Side-chain swaps in a minibinder against an anti-sigma factor antagonist

The target is an anti-sigma factor antagonist from Gammaproteobacteria, possibly a single domain of the full protein.

Target sequence: MSILSSKEAGVLIVMPGIRLDTQSAPETDQLIVDAITRGETRVLVDFAQTGYISSAGLRVLLKATKQLKQSGGAFGLCNANEQIREVLEISGFATIIACYASLDEALQALSA

Its site is largely helical. Target residues L58, L62, V87, I90, F93 and I96 supply nonpolar surface, while S55, S91, T95 and the basic R59 and K66 offer polar partners. The binder, 82 residues long, approaches mainly with its first two helices.

Starting binder: KFNIFQYILWKALEKDDEELIDAFLNLIDFYKKNKIELGDFSDASSLDSAIEVLEKALKEYDDDGNDEFVESIRKLIEKLKQ

Co-folded model of the target and the binder:
Amino acid sequence: MSILSSKEAGVLIVMPGIRLDTQSAPETDQLIVDAITRGETRVLVDFAQTGYISSAGLRVLLKATKQLKQSGGAFGLCNANEQIREVLEISGFATIIACYASLDEALQALSA
Amino acid sequence: KFNIFQYILWKALEKDDEELIDAFLNLIDFYKKNKIELGDFSDASSLDSAIEVLEKALKEYDDDGNDEFVESIRKLIEKLKQ
Repeated sequence: MSILSSKEAGVLIVMPGIRLDTQSAPETDQLIVDAITRGETRVLVDFAQTGYISSAGLRVLLKATKQLKQSGGAFGLCNANEQIREVLEISGFATIIACYASLDEALQALSA
Repeated sequence: KFNIFQYILWKALEKDDEELIDAFLNLIDFYKKNKIELGDFSDASSLDSAIEVLEKALKEYDDDGNDEFVESIRKLIEKLKQ
């Protein structure tokens, strides 16, 4: 499954495929970096189609968090399944990245 | 109340140290593969207590021949104490 992106309510929505891992992380990273460079200030990663995240995927999320914080923007995640949510909580990423249960909740929070 | 990984992550972000971040992510990968075999990583109250948990885990695994994992923990502790 390939990465998808769209924009709604001023928020760039990035949807990784079935896995955000060593093989797919570079493409995801490049898409986010390019968007921030173009001036996007609100980015949301939507895990609706994603069943697994590796440390390479976590590194992508960390880099996006740091870049958007530096530019005064906002970064969030949504639709993490139970396995991904457990990884985010155990790793502590849930303490530094806003995690929303649904796309609608994320868009409401980020689209101000 | 936070687990040790949360304190380590916060320190890694503060230092912005690529080697510390790499060591942290490697530990997370090992934890995922072995699911809590590293003992109880909950209930850290500070970075120092998180380091003590890592040092205890290091003693427990030092003799079992997973040298790459042991070195990864040892390196993480070193970077955290700098």

All structures and binding outcomes here are computed predictions, with no measurement behind them. Each trial applies its swaps to the incumbent, the best design up to that point.

1. L13→Q + F24→K replaces a helix 1 leucine that touches target L62, K66 and I96, and a helix 2 phenylalanine that rests on target S91. With these swaps, predicted affinity falls sharply, and the starting design stays. The variant cannot be placed reliably, so its contacts are unknown. Putting polar groups where water is excluded is a likely cost.

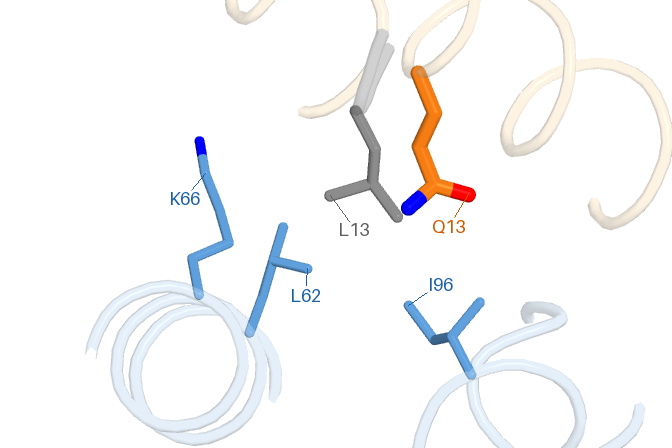
L13→Q beside target L62, K66 and I96, with the old side chain gray, the new one orange and target residues blue. The close-ups each come from a single predicted structure, whose polar contacts are dashed; only those that persist from model to model count as bonds in the text.

2. W10→E + D29→Q + Y31→V alters residues that hydrogen-bond to target T95, hydrogen-bond to target S55 and lie against target I90, respectively. The binder is expected to hold the target less avidly. No dependable arrangement emerges, and the loss of aromatic surface or of the aspartate's bonds could be responsible.

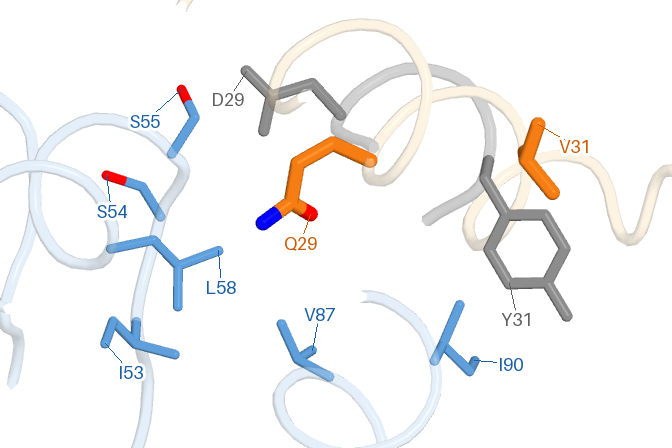
D29→Q + Y31→V with target I53, S54, S55, L58, V87 and I90.

3. L9→F + E18→D + L25→Q changes a leucine against target G92, F93 and I96, a glutamate grazing target R59, and a leucine against target L58 and R59. Following these swaps, the target is predicted to be bound far worse than by the incumbent. The new contacts are uncertain. Crowding at binder position 9 and polarity at 25 are both plausible causes.

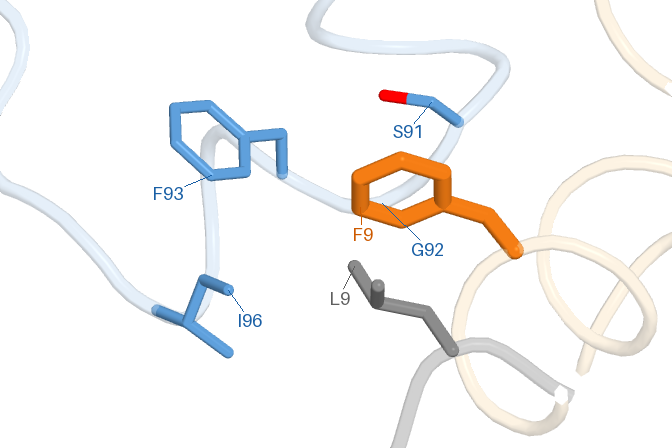
L9→F with target S91, G92, F93 and I96.

4. L9→F + D16→A enlarges the same helix 1 leucine and removes the loop aspartate's salt bridge to target K66. Computed affinity drops steeply, and the binding geometry is unresolved. A second loss with this phenylalanine suggests limited room near target G92, although the missing salt bridge could also account for it.

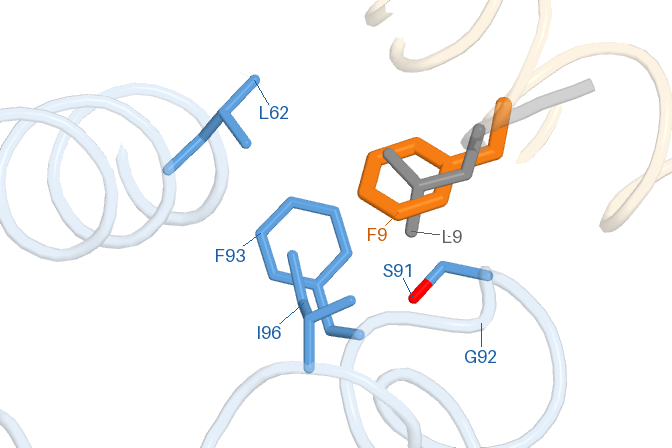
L9→F with target L62, S91, G92, F93 and I96.

5. F5→K + L9→E + D16→N replaces a ring lying on target I90 and S91, the leucine beside target F93, and the partner of target K66. With this set, the binder is expected to bind far less avidly. It has no trustworthy placement, plausibly because new charges face nonpolar surface while a complementary charge is gone.

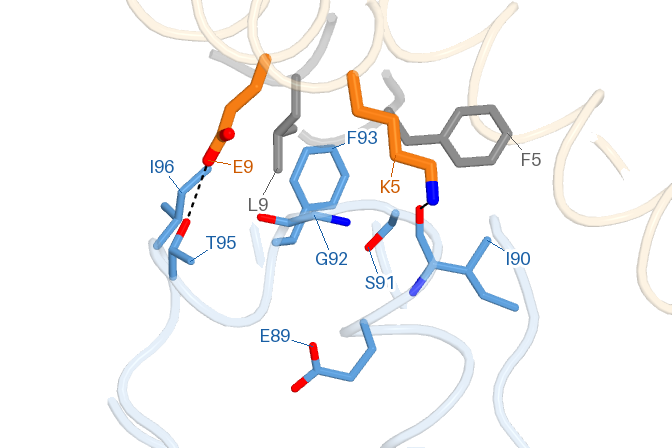
F5→K + L9→E with target E89, I90, S91, G92, F93, T95 and I96.

6. Q6→E + L13→S + D22→K changes a glutamine touching target G92 and T95, the leucine over target L62, K66 and I96, and an aspartate paired with target R59. The target is predicted to be bound much worse than by the incumbent. Contacts cannot be assigned, but serine would cover less surface than leucine, and lysine could repel the arginine.

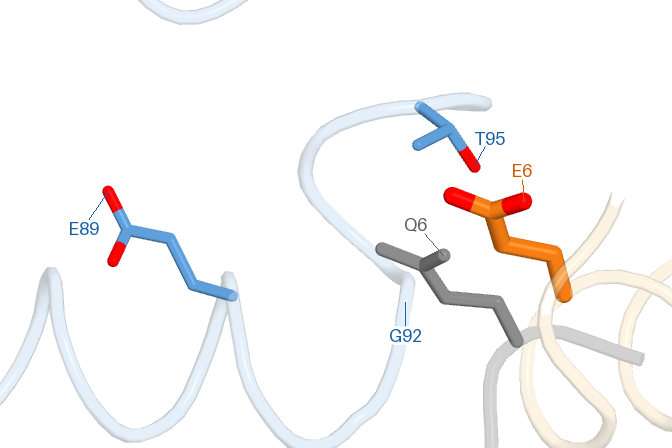
Q6→E with target E89, G92 and T95.

7. Q6→E + L25→F combines the same glutamine swap with a change to the helix 2 leucine on target L58 and R59. Predicted affinity increases, and both swaps enter the incumbent. Binder F25 reaches target S55, L58, R59, L62 and F93, while binder E6 keeps only target T95. Elsewhere, binder I28 and K32 lose their packing against target S91 and V87. The broad ring probably fills this nonpolar region more completely than leucine, though the trial does not separate the two swaps.

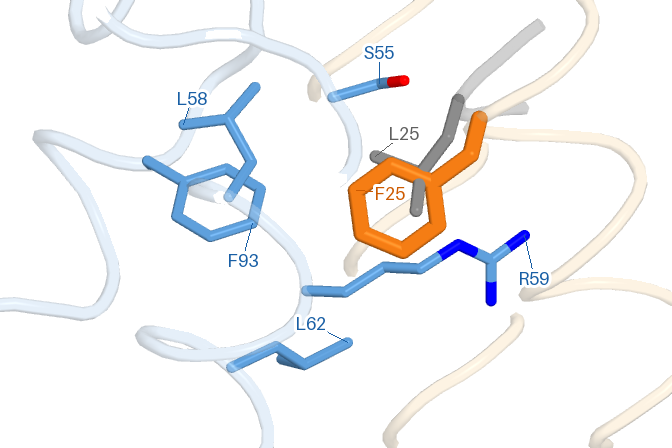
L25→F with target S55, L58, R59, L62 and F93.

8. D16→S + F25→Y removes the charge facing target K66 and adds a hydroxyl to the ring lodged among target L58, L62 and F93. With this pair, the binder is expected to bind far less avidly, and its position is ill defined. A buried hydroxyl without a partner would be costly, but so might the lost salt bridge.

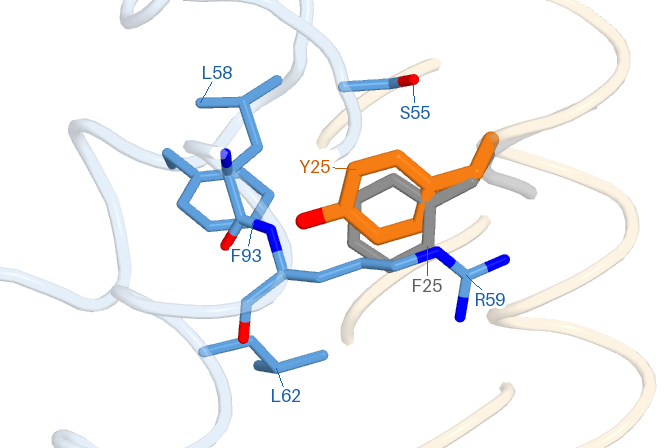
F25→Y, laid onto the earlier design's pose, with target S55, L58, R59, L62 and F93.

9. L9→I + F25→E changes two binder residues that both touch target F93, one from each helix. Following these swaps, the target is predicted to be bound far worse than by the incumbent. There is no reliable complex to inspect. A carboxylate in the ring's nonpolar seat seems the likelier cause, although isoleucine's different branching may contribute.

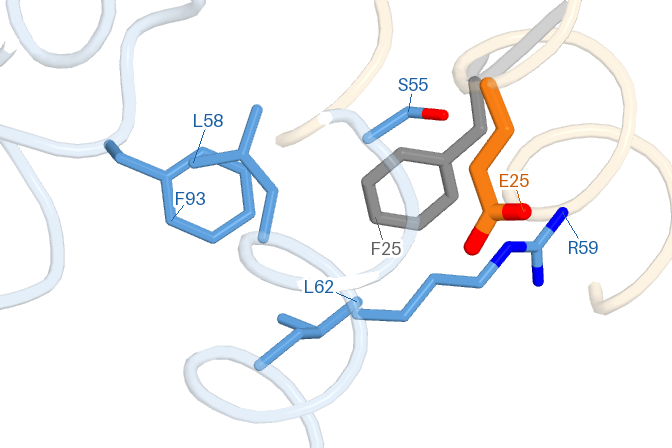
F25→E, laid onto the earlier design's pose, with target S55, L58, R59, L62 and F93.

10. E18→D + D29→E + I36→K shortens a glutamate now paired with target K66, lengthens the aspartate bonded to target S55, and changes a loop residue with no lasting target contact. Computed affinity decreases. Binder E29 keeps the hydrogen bond and also leans against target S55, whereas binder D18 and K36 engage nothing steadily. The shorter acid's loss of its salt bridge is a reasonable explanation.

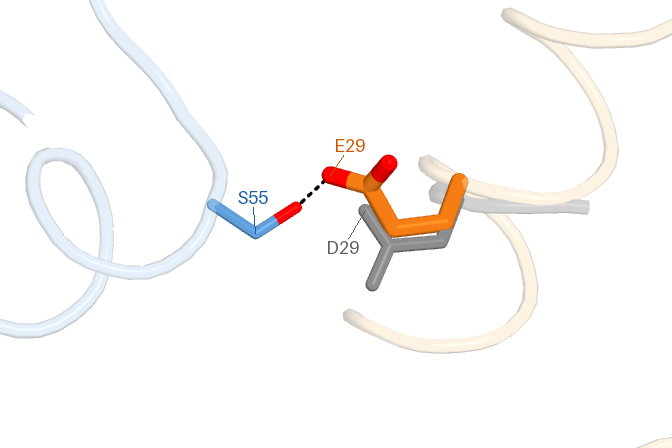
D29→E with target S55.

11. F24→M + K35→M replaces a ring touching target S91 and F93 and a loop lysine paired with target E86. With these methionines, the binder is expected to bind less avidly. Binder M24 retains only target F93 and the salt bridge disappears, although binder I28 regains target S91. Either the flexible substitute for a rigid ring or the lost charge pair could be the cause.

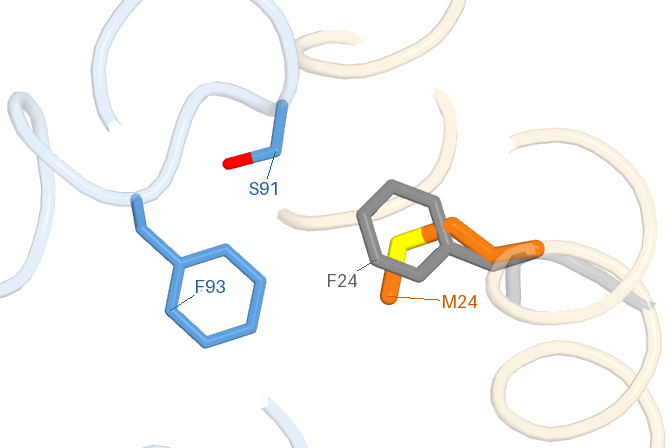
F24→M with target S91 and F93.

12. F5→G + I36→K + D64→L removes the ring on target I90 and S91 and changes two residues, in a loop and in helix 4, that make no steady target contact. The target is predicted to be bound better than by the incumbent, and all three swaps carry forward. Binder G5 only grazes target S91 and G92, and the other two positions remain unengaged. Binder E6 gains target I96, W10 trades target T95 for K69, E18 pairs with target R59, and N3 loses its bond to the backbone of target I90. Removing the ring may let helix 1 settle differently, but the contacts do not establish which swap helps.

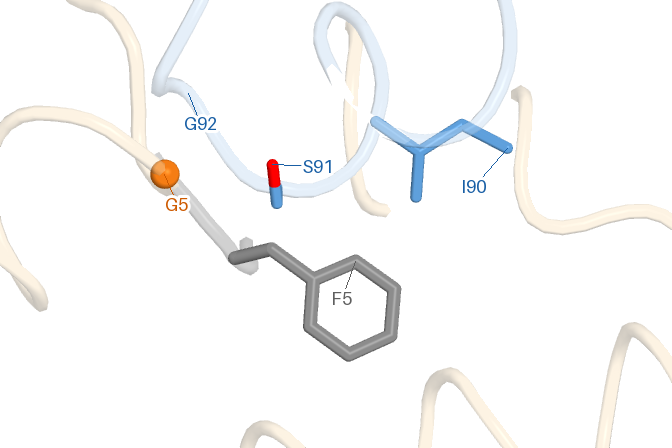
F5→G with target I90, S91 and G92.

13. L13→I + D29→E reshapes the leucine on target L62 and K66 and lengthens the aspartate bonded to target S55. Predicted affinity rises, making this the incumbent. Binder I13 keeps the same partners, while binder E29 lies against target S55 and bonds to its backbone. Glutamate's extra reach may suit this spot, though isoleucine could share the credit. Since D29→E and I36→K have each now appeared in an improved design, E18→D becomes the leading suspect in trial 10.

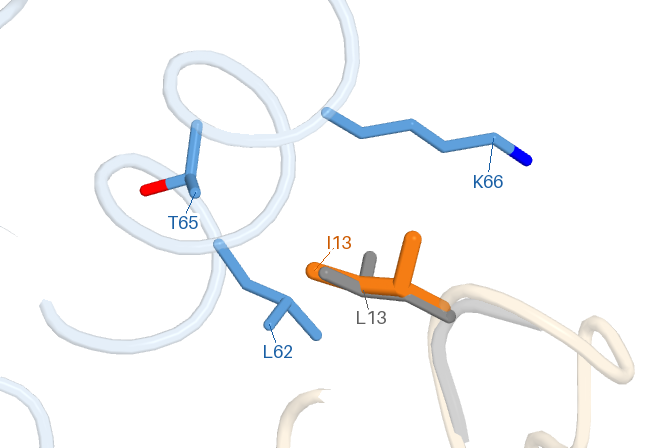
L13→I with target L62, T65 and K66.

14. F25→L + K32→Y + G39→E changes the ring on target S55, L58, R59 and F93, a lysine that touches target V87 and bonds to the backbone of target I53, and an unengaged helix 3 glycine. With this set, the binder is expected to bind far less avidly. Binder L25 keeps the ring's partners, E29 adds a bond to target S55, and E39 stays free. Binder Y32 touches target Q83 and V87 but lacks the backbone bond. That loss and the smaller side chain at binder position 25 may both matter.

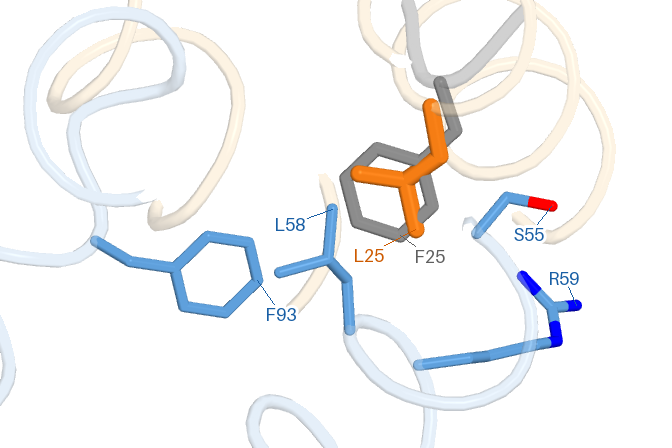
F25→L with target S55, L58, R59 and F93.

15. I28→A + K32→Y trims a helix 2 isoleucine on target S91 and again replaces the lysine bonded to target I53. The target is predicted to be bound far worse than by the incumbent. Binder A28 touches target I90 and S91, and Y32 meets target Q83, E86 and V87. Among other shifts, binder E18 loses its salt bridge to target R59. The backbone bond to target I53 is again missing, a likely cost alongside alanine's reduced bulk.

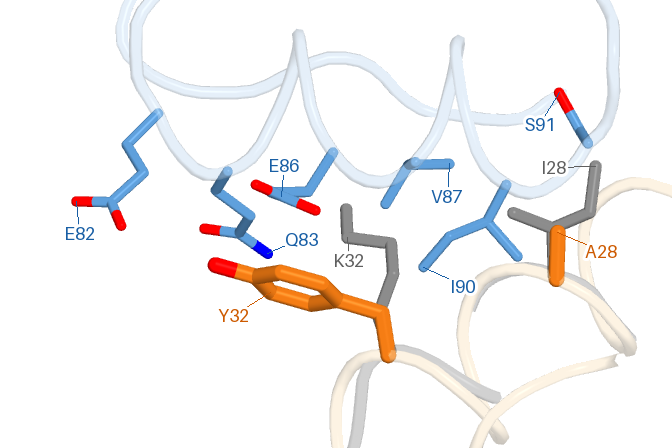
I28→A + K32→Y, with the old binder laid onto the new pose, beside target E82, Q83, E86, V87, I90 and S91.

16. N26→K + K32→Y joins the same lysine swap to a change at a helix 2 asparagine without steady target contact. Computed affinity falls steeply. Binder K26 brushes target S55, while Y32 touches target Y52, Q83 and V87 and hydrogen-bonds to Q83. Binder E6, L9 and W10 lose target I96, L62 and T65, respectively, suggesting that the new contacts come at the expense of helix 1.

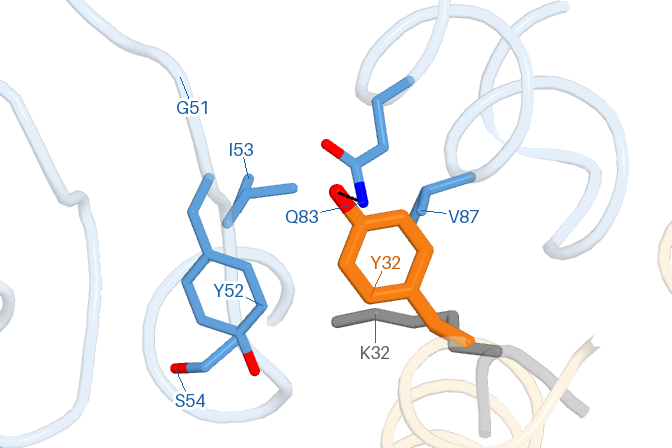
K32→Y with target G51, Y52, I53, S54, Q83 and V87.

17. K32→Y + L38→I replaces the lysine at target I53 and V87 together with a helix 3 leucine that has no steady target partner. With this pair, the binder is expected to bind much less avidly. Binder Y32 bonds to target Q83 and touches V87, and the same helix 1 contacts vanish. Gains elsewhere, including a salt bridge from binder K35 to target E86, appear not to compensate. Because its companion is so conservative, K32→Y is the probable cause: tyrosine seems unable to reproduce the flexible lysine's bond to the target backbone.

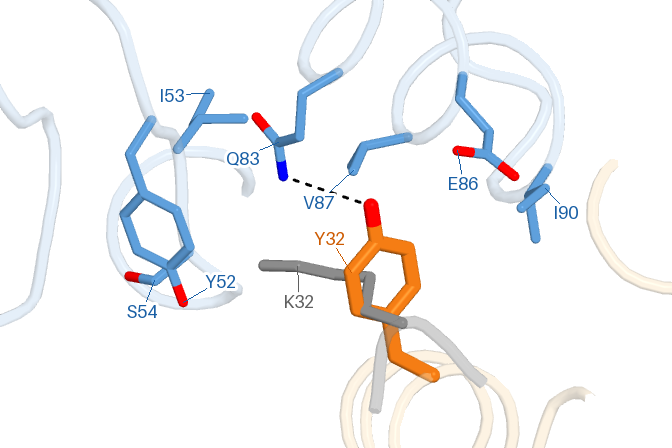
K32→Y with target Y52, I53, S54, Q83, E86, V87 and I90.

The best design overall comes from trial 13. It carries F5→G + Q6→E + L13→I + L25→F + D29→E + I36→K + D64→L and is predicted to bind far better than the starting design, with a confidently modelled interface.

Final binder: KFNIGEYILWKAIEKDDEELIDAFFNLIEFYKKNKKELGDFSDASSLDSAIEVLEKALKEYDDLGNDEFVESIRKLIEKLKQ

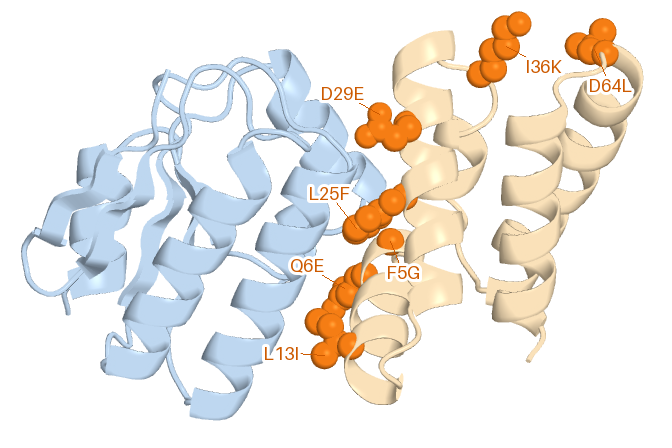
The whole final complex, with the target pale blue, the binder pale orange and side chains that differ from the start as orange spheres.

The predictions favor a nonpolar core spanning two binder helices. Binder L9 and F25 converge on target F93, I13 and I21 cover target L62, and F24 and I28 lie against target S91, with binder W10 and Y31 at the flanks. Leucine at binder position 9 and phenylalanine at 25 belong to the best combinations, while position 5 needs no large side chain.

Around this core, they favor polar groups with suitable charge and reach: acids at binder positions 16, 18 and 22 for target K66 and R59, an acid at 29 for target S55, and lysine at 32 for the backbone of target I53. They disfavor designs with polar or charged residues at binder positions 9, 13, 24 or 25, phenylalanine at 9, broken salt bridges to the target's basic residues, or tyrosine at 32. Since every trial combines swaps, each preference is an inference, and the case for keeping binder K32 is the best supported.